Substitutions in a minibinder directed at the MTTase N-terminal domain

The target was the MTTase N-terminal domain of tRNA-2-methylthio-N(6)-dimethylallyladenosine synthase from Magnetococcus marinus.

Target sequence: KHLYIKTFGCQMNSYDSTRMADLLGESHAFQSTDDPEKADLIILNTCHIREKAEDKLFSELGRLRPLAERGVILAVGGCVGQAEGRTIFSRAPYVRMVFGPQNYHKLPQMIQRALD

Starting binder sequence: DENNLIMFKKLLSKNLTVIMAAARLSKDIWRVEVEVTRRSKGGEEVRRYVFPVKDKDLDASMDRILRILQ

Predicted structure:
């Protein structure tokens, strides 16, 4: 299975993205890819998003919609996930999960539920 | 901004969708909201349940809810 993580914001968010990839590699044998077309799981990792960054998130969710509709699991994490969870599901109903920045240790269980 | 949030959406069948949302209320307690949408010939029926769950029981509770709904 392949994992694509798109990291929004600053370099500090890249550290969290690396930790998530390591965790899911360990728990579910996900291999990282730079190509979202190859992914079985896509995580949009948001951090420090304030004004127009929300618009950028929803634009990216729109671009990824065909992949999600073909079965790719699409998740949103980080600060925007924390702040806008239900709005994300309303505007992008193909999103399968949303989690705040303090919950990436719970990703293996969330992904297992999504795969079952 | 101090509350942890976990949400997921799962299509349990072509006519049954669940959304679960858990927000931490304290170190020991989560507020869990479960929204079940059932689709039929006459439309959609949405039911929403809200209840507290101890932190230690969160994952087991979510898994049990999914099992019961399937």

The site centred on a target strand, Met97 to Phe99, with Gln82, Arg86 and Phe89 to one side and Lys106, Met110 and Arg113 to the other. The 70-residue binder paired its first strand with the target's backbone and laid its helix against Arg113. Below, residues numbered above 70 are the target's, and all others the binder's. Every structure and binding effect described here was computed, and none was measured. Each trial modified the best design then available, called the working design, and was compared with it.

1. With p.Leu5Phe, p.Met20Ile and p.Met62Phe, the binder ended up with better predicted binding. In the first strand, Phe5 kept leucine's contact with target Gln82 and added Gly81, although a backbone hydrogen bond to Gln82 was lost. In the helix, Phe62 reached Met110 as well as Arg113, while position 20 made no lasting contact. The rings plausibly covered more nonpolar surface, but no substitution could be credited alone. This variant became the working design.

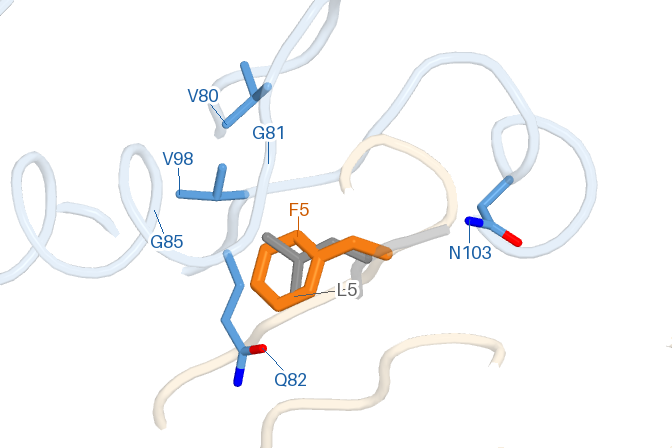
The site of p.Leu5Phe near target Gly81, Gln82 and Val98, with the old side chain gray, the new one orange and target residues blue. Throughout, dashed lines are the polar contacts of just the one model drawn; the description keeps to bonds found in a majority of the models.

2. Predicted binding deteriorated sharply after p.Glu33Asp and p.Asp63His. Glu33, in the third strand, had formed a salt bridge with target Arg86, which the shorter aspartate only grazed. In the helix, His63 rested against Arg113 without aspartate's salt bridge. Losing both charge pairs was a likely cause.

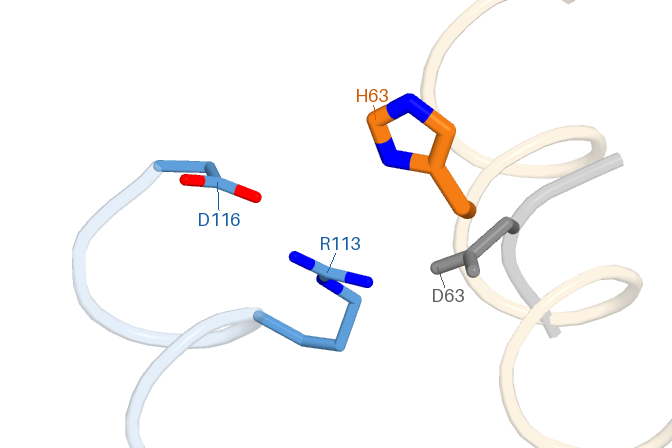
Binder p.Asp63His with target Arg113 and Asp116.

3. Computed against the working design, p.Asn4Glu, p.Phe8Tyr and p.Val50Thr were strongly negative for binding. Loop residue Asn4 had hydrogen-bonded to target Gln102 and Asn103, whereas glutamate, lacking the amide donor, merely touched Gln102. Tyr8 kept the first strand's contacts with Met97 and Met110 and gained hydrogen bonds to the backbone of Arg113 and Ala114. Position 50 stayed off the interface. The bonds lost at position 4 may have outweighed those gains.

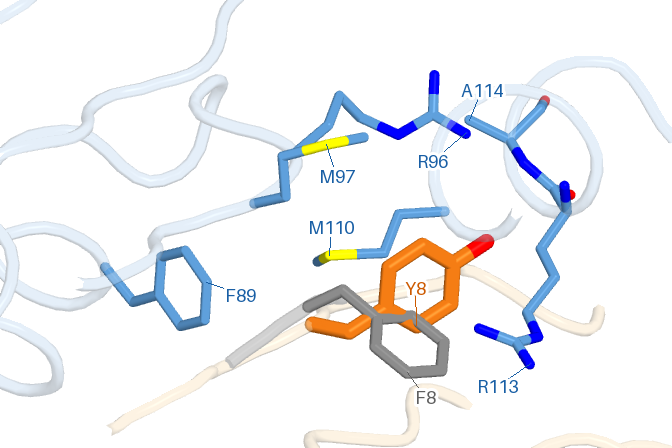
Binder p.Phe8Tyr among target Met97, Met110, Arg113 and Ala114.

4. With p.Leu11Lys and p.Glu45Arg included, the binder was predicted to outbind the working design. Neither strand position held a steady contact with the target before or after, so the contacts did not explain the gain. Both substitutions were carried forward.

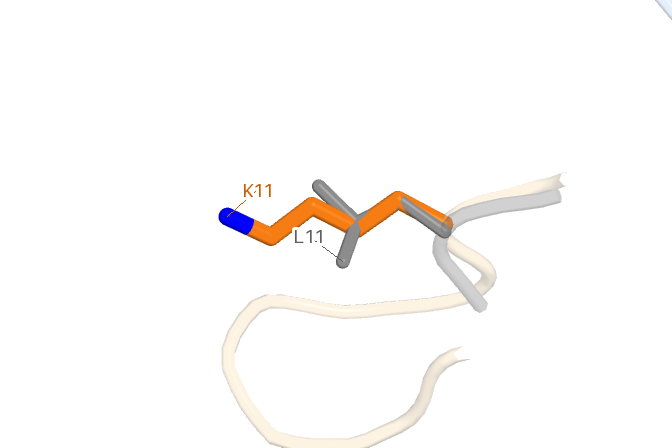
Binder p.Leu11Lys, with no target residue close enough to be drawn.

5. When introduced together, p.Lys9His and p.Phe62Tyr impaired modelled binding. His9 preserved the first strand's backbone pairing with target Arg96 and its contact with Phe89, but shifted from leaning on Arg96 to Pro93 and added a hydrogen bond to the Val95 backbone. Tyr62 retained Arg113 and lost Met110, perhaps because a hydroxyl suited that nonpolar spot poorly.

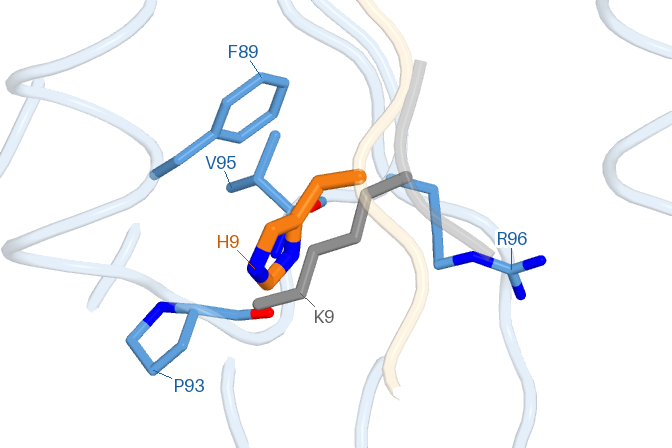
Binder p.Lys9His with target Phe89, Pro93, Val95 and Arg96.

6. For p.Asp1Trp, p.Ala21Met and p.Phe62Glu, predicted binding was far lower, and the binder could not be placed reliably. Previously, Asp1 had hydrogen-bonded to target Gln102, Ala21 in the second strand had brushed Gln82, and Phe62 had covered Met110 and Arg113. A carboxylate beside Met110 may have been costly, as may the added bulk at the other positions.

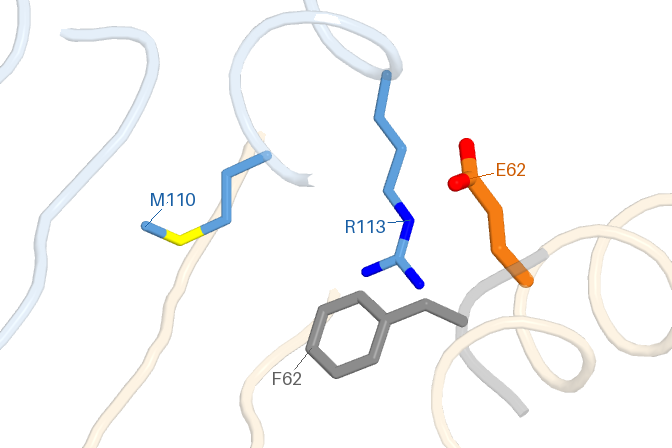
Binder p.Phe62Glu with target Met110 and Arg113.

7. As for p.Asp1Glu and p.Glu2Lys, the binder ended up binding much worse in the model. In this terminal loop, Glu1 kept aspartate's charge but not its hydrogen bond to target Gln102, and Lys2 lost glutamate's faint contact with Val80, Gly81 and Gln82. Asn4 also lost its bond to Asn103, suggesting that the loop depended on a precise polar fit.

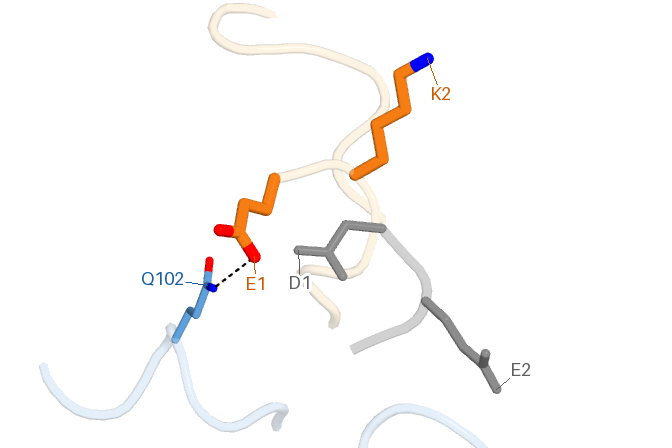
Binder p.Asp1Glu and p.Glu2Lys near target Gln102, with the old binder laid onto the new pose.

8. Modelled binding deteriorated greatly after p.Phe62Asp and p.Asp63Met, which moved an acid one place along the helix. Asp62 formed a salt bridge with target Arg113 but abandoned Met110, while Met63 hardly reached the arginine. Asp59 lost its salt bridge to Arg113 too, and Leu66 its contact. The new charge pair apparently could not replace the earlier arrangement of ring and acids.

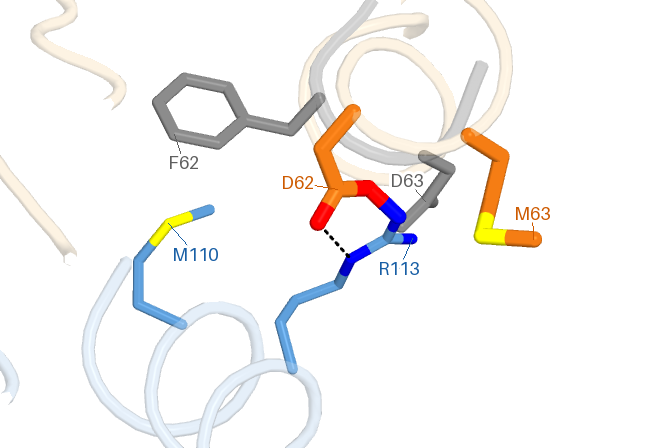
Binder p.Phe62Asp and p.Asp63Met with target Met110 and Arg113.

9. Relative to the working design, p.Ile6Thr and p.Leu66Thr gave a strongly negative computed outcome. Ile6, in the first strand, had lain against target Phe99 and Met110; the smaller, more polar threonine kept only Met110. In the helix, Thr66 lost leucine's contact with Arg113. Phe8 and Phe62 also parted from Met110, consistent with the loosening of a shared hydrophobic cluster.

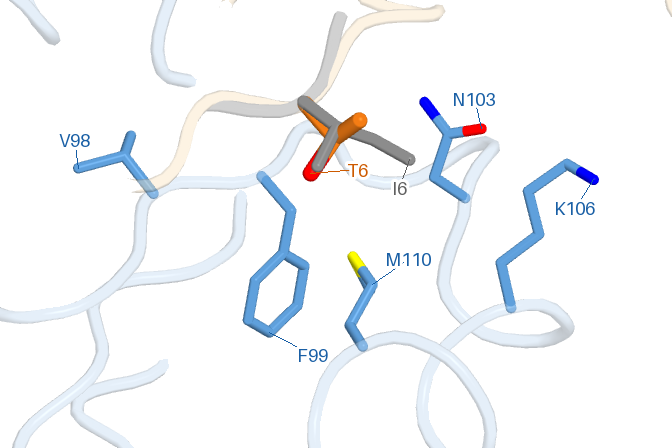
Binder p.Ile6Thr with target Phe99, Asn103 and Met110.

10. With p.Ala21Glu and p.Leu66Glu included, the binder was expected to underperform the working design by a wide margin, and no dependable complex emerged. Ala21 had lain at the edge of target Gln82, and Leu66 against Arg113. Although glutamate can pair with arginine, position 66 may have needed nonpolar contact instead, or position 21 may have lacked room.

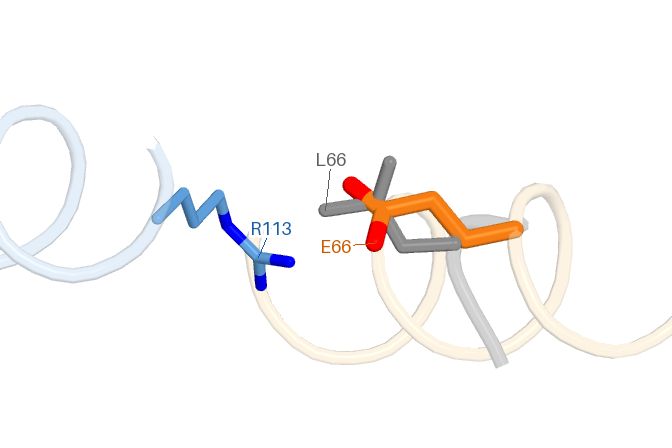
Binder p.Leu66Glu with target Arg113.

11. Introducing p.Phe5Ile, p.Lys9Phe and p.Ser26Thr severely impaired predicted binding and left the binder's position uncertain. In the working design, Phe5 now nestled among target Val80 to Gln82 and Val98 to Gly100. Lys9 had touched Phe89 and Arg96 and hydrogen-bonded to the Pro93 backbone, while Ser26, in the second strand, had no lasting contact. Isoleucine may have filled the ring's space poorly, and phenylalanine lacked lysine's donor group.

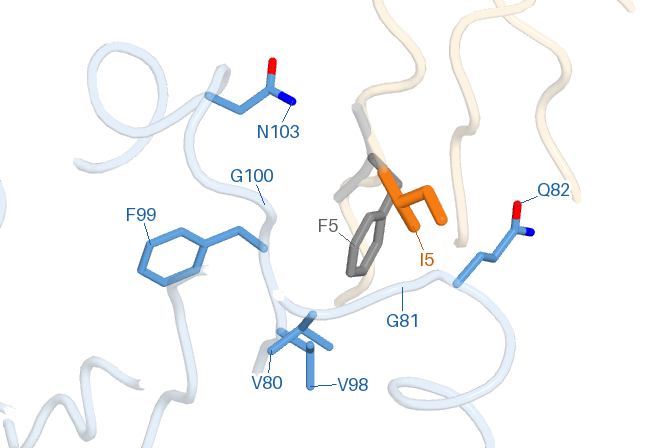
Binder p.Phe5Ile with target Gly81, Gln82 and Phe99, the variant laid onto the earlier design's pose.

12. For p.Phe5Tyr and p.Phe8Thr, computed binding was much lower. Tyr5 kept its backbone hydrogen bonds, but its side chain touched only target Gly81 and Gln82, as though the hydroxyl prevented full seating. Thr8 bonded to the Arg96 backbone but gave up the ring's contacts with Met97, Met110, Arg113 and Ala114. Nonpolar contact thus shrank at both strand positions, which probably explained the decline.

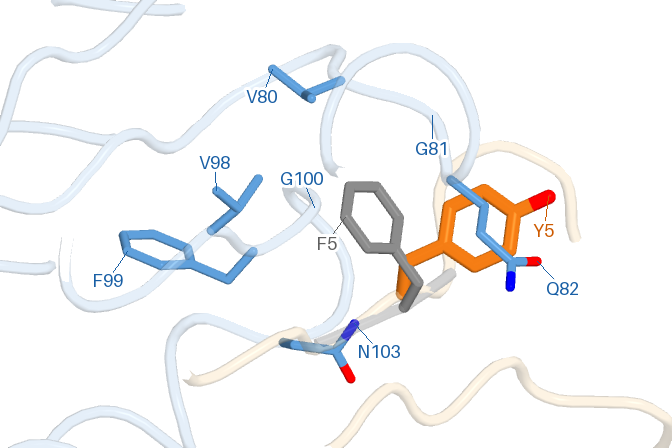
Binder p.Phe5Tyr with target Val80, Gly81, Gln82 and Phe99.

13. With p.Phe5Leu and p.Asp59Thr, the binder ended up with far worse predicted binding. The restored leucine regained its backbone hydrogen bond to target Gln82 but lost the ring's broad footprint. In the helix, Thr59 hydrogen-bonded to Gln109 and touched Met110, in place of aspartate's salt bridge and hydrogen bond to Arg113. Either loss could have contributed.

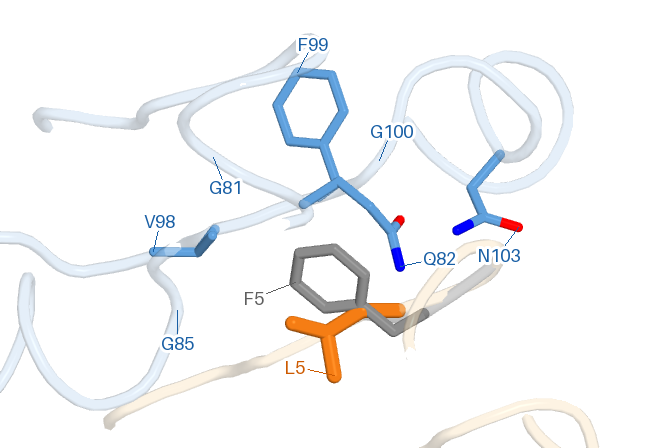
Binder p.Phe5Leu with target Gly81, Gln82, Val98 and Gly100.

14. Predicted binding deteriorated steeply after p.Phe5Leu, p.Ile6Asn and p.Lys10His, and the model offered no trustworthy placement. All lay in the first strand, where Phe5 had filled the space beside target Gly81, Ile6 had met Phe99 and Met110, and Lys10 had hydrogen-bonded to the backbone of Arg113 and Asp116. Polar asparagine probably suited the hydrophobic patch badly, though its effect was not isolated.

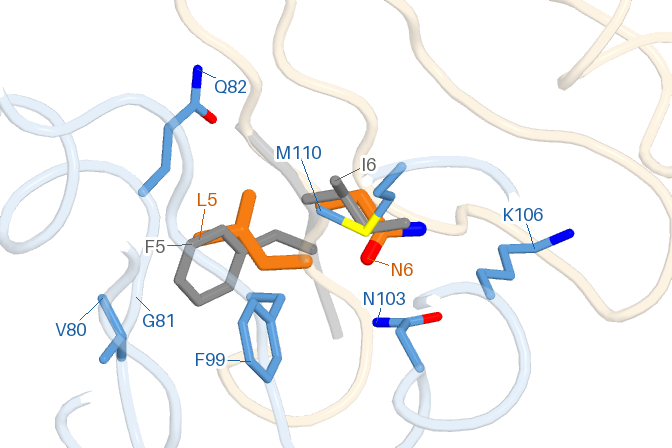
Binder p.Phe5Leu and p.Ile6Asn with target Gln82, Phe99 and Met110.

15. Computed against the working design, p.Val46Ile and p.Tyr49Lys were positive for binding. These fourth-strand positions had no persistent target contact in either form. Ala23, in the second strand, newly touched target Gln82, so any benefit was presumably indirect. This variant became the working design.

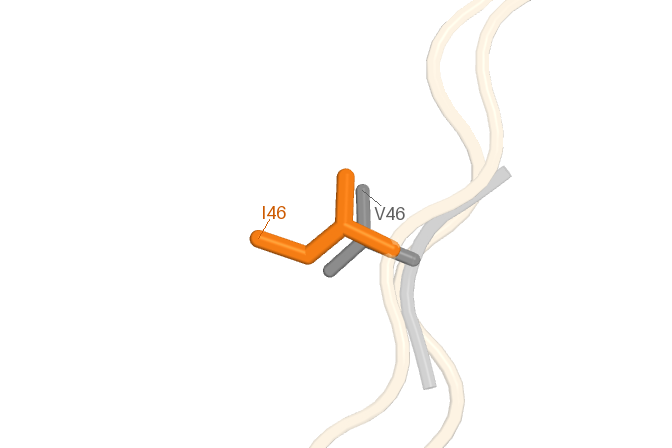
Binder p.Val46Ile, with no target residue near enough to appear.

16. With p.Gly42Lys and p.Ser61Val included, the binder was predicted to track the working design closely. Neither the loop position 42 nor the helix position 61 engaged the target before or after, consistent with the flat result. The substitutions were not retained.

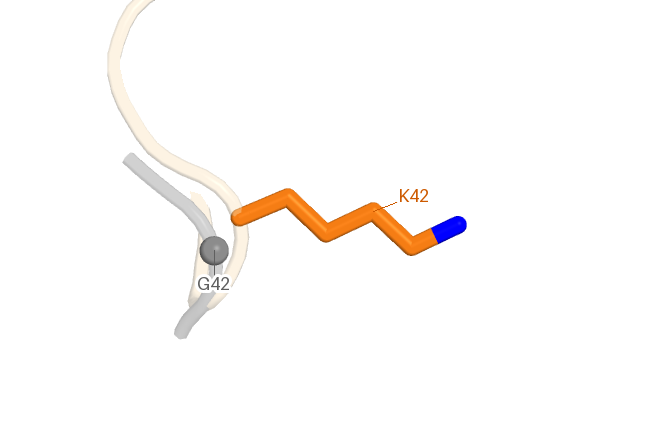
Binder p.Gly42Lys, with no target residue in drawing range.

17. When introduced into the helix, p.Leu58Phe, p.Phe62Leu and p.Asp63Asn greatly impaired modelled binding. Phe58 settled against target Lys106, which leucine had only skimmed, and Leu62 still reached Met110 and Arg113. Asn63 offered Arg113 a neutral hydrogen bond in place of a salt bridge. The lost charge was a plausible cause, as was the smaller side chain at position 62.

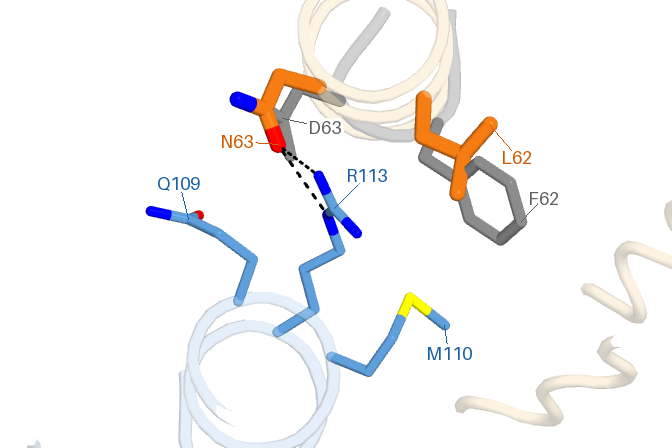
Binder p.Phe62Leu and p.Asp63Asn with target Gln109, Met110 and Arg113.

The best design overall came from trial 15 and carried p.Leu5Phe, p.Leu11Lys, p.Met20Ile, p.Glu45Arg, p.Val46Ile, p.Tyr49Lys and p.Met62Phe. It was predicted to bind far better than the starting binder, with a confidently modelled interface.

Final binder sequence: DENNFIMFKKKLSKNLTVIIAAARLSKDIWRVEVEVTRRSKGGERIRRKVFPVKDKDLDASFDRILRILQ

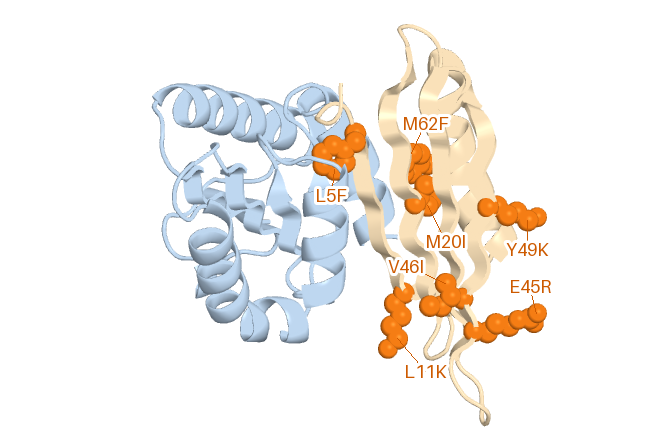
The whole final complex, with the target pale blue, the binder pale orange and side chains differing from the start as orange spheres.

Because substitutions were always tested in groups, the preferences at individual positions remained inferences. The predictions favored a binder whose first strand paired with target Arg96, Val98 and Gly100 and presented large nonpolar side chains: phenylalanine at position 5 beside Gly81 and Gln82, isoleucine at 6 against Phe99 and Met110, and phenylalanine at 8 over Met97 and Met110. Met7 and Ile19 covered Phe89 but were never varied. From the helix, target Arg113 appeared to want both nonpolar cover, from Phe62 and Leu66, and negative charge, from Asp59 and Asp63.

At the margins, the predictions favored Asp1 and Asn4 for hydrogen bonds to Gln102, Lys9 and Lys10 for reaching the target's backbone, and the length of Glu33 for pairing with Arg86. Positions away from the interface tolerated change and sometimes improved predicted binding. The changes to avoid were smaller or more polar side chains at positions 5, 6, 8, 62 and 66, tyrosine for phenylalanine included, and removal of the acids facing Arg113, even where new polar contacts formed in exchange.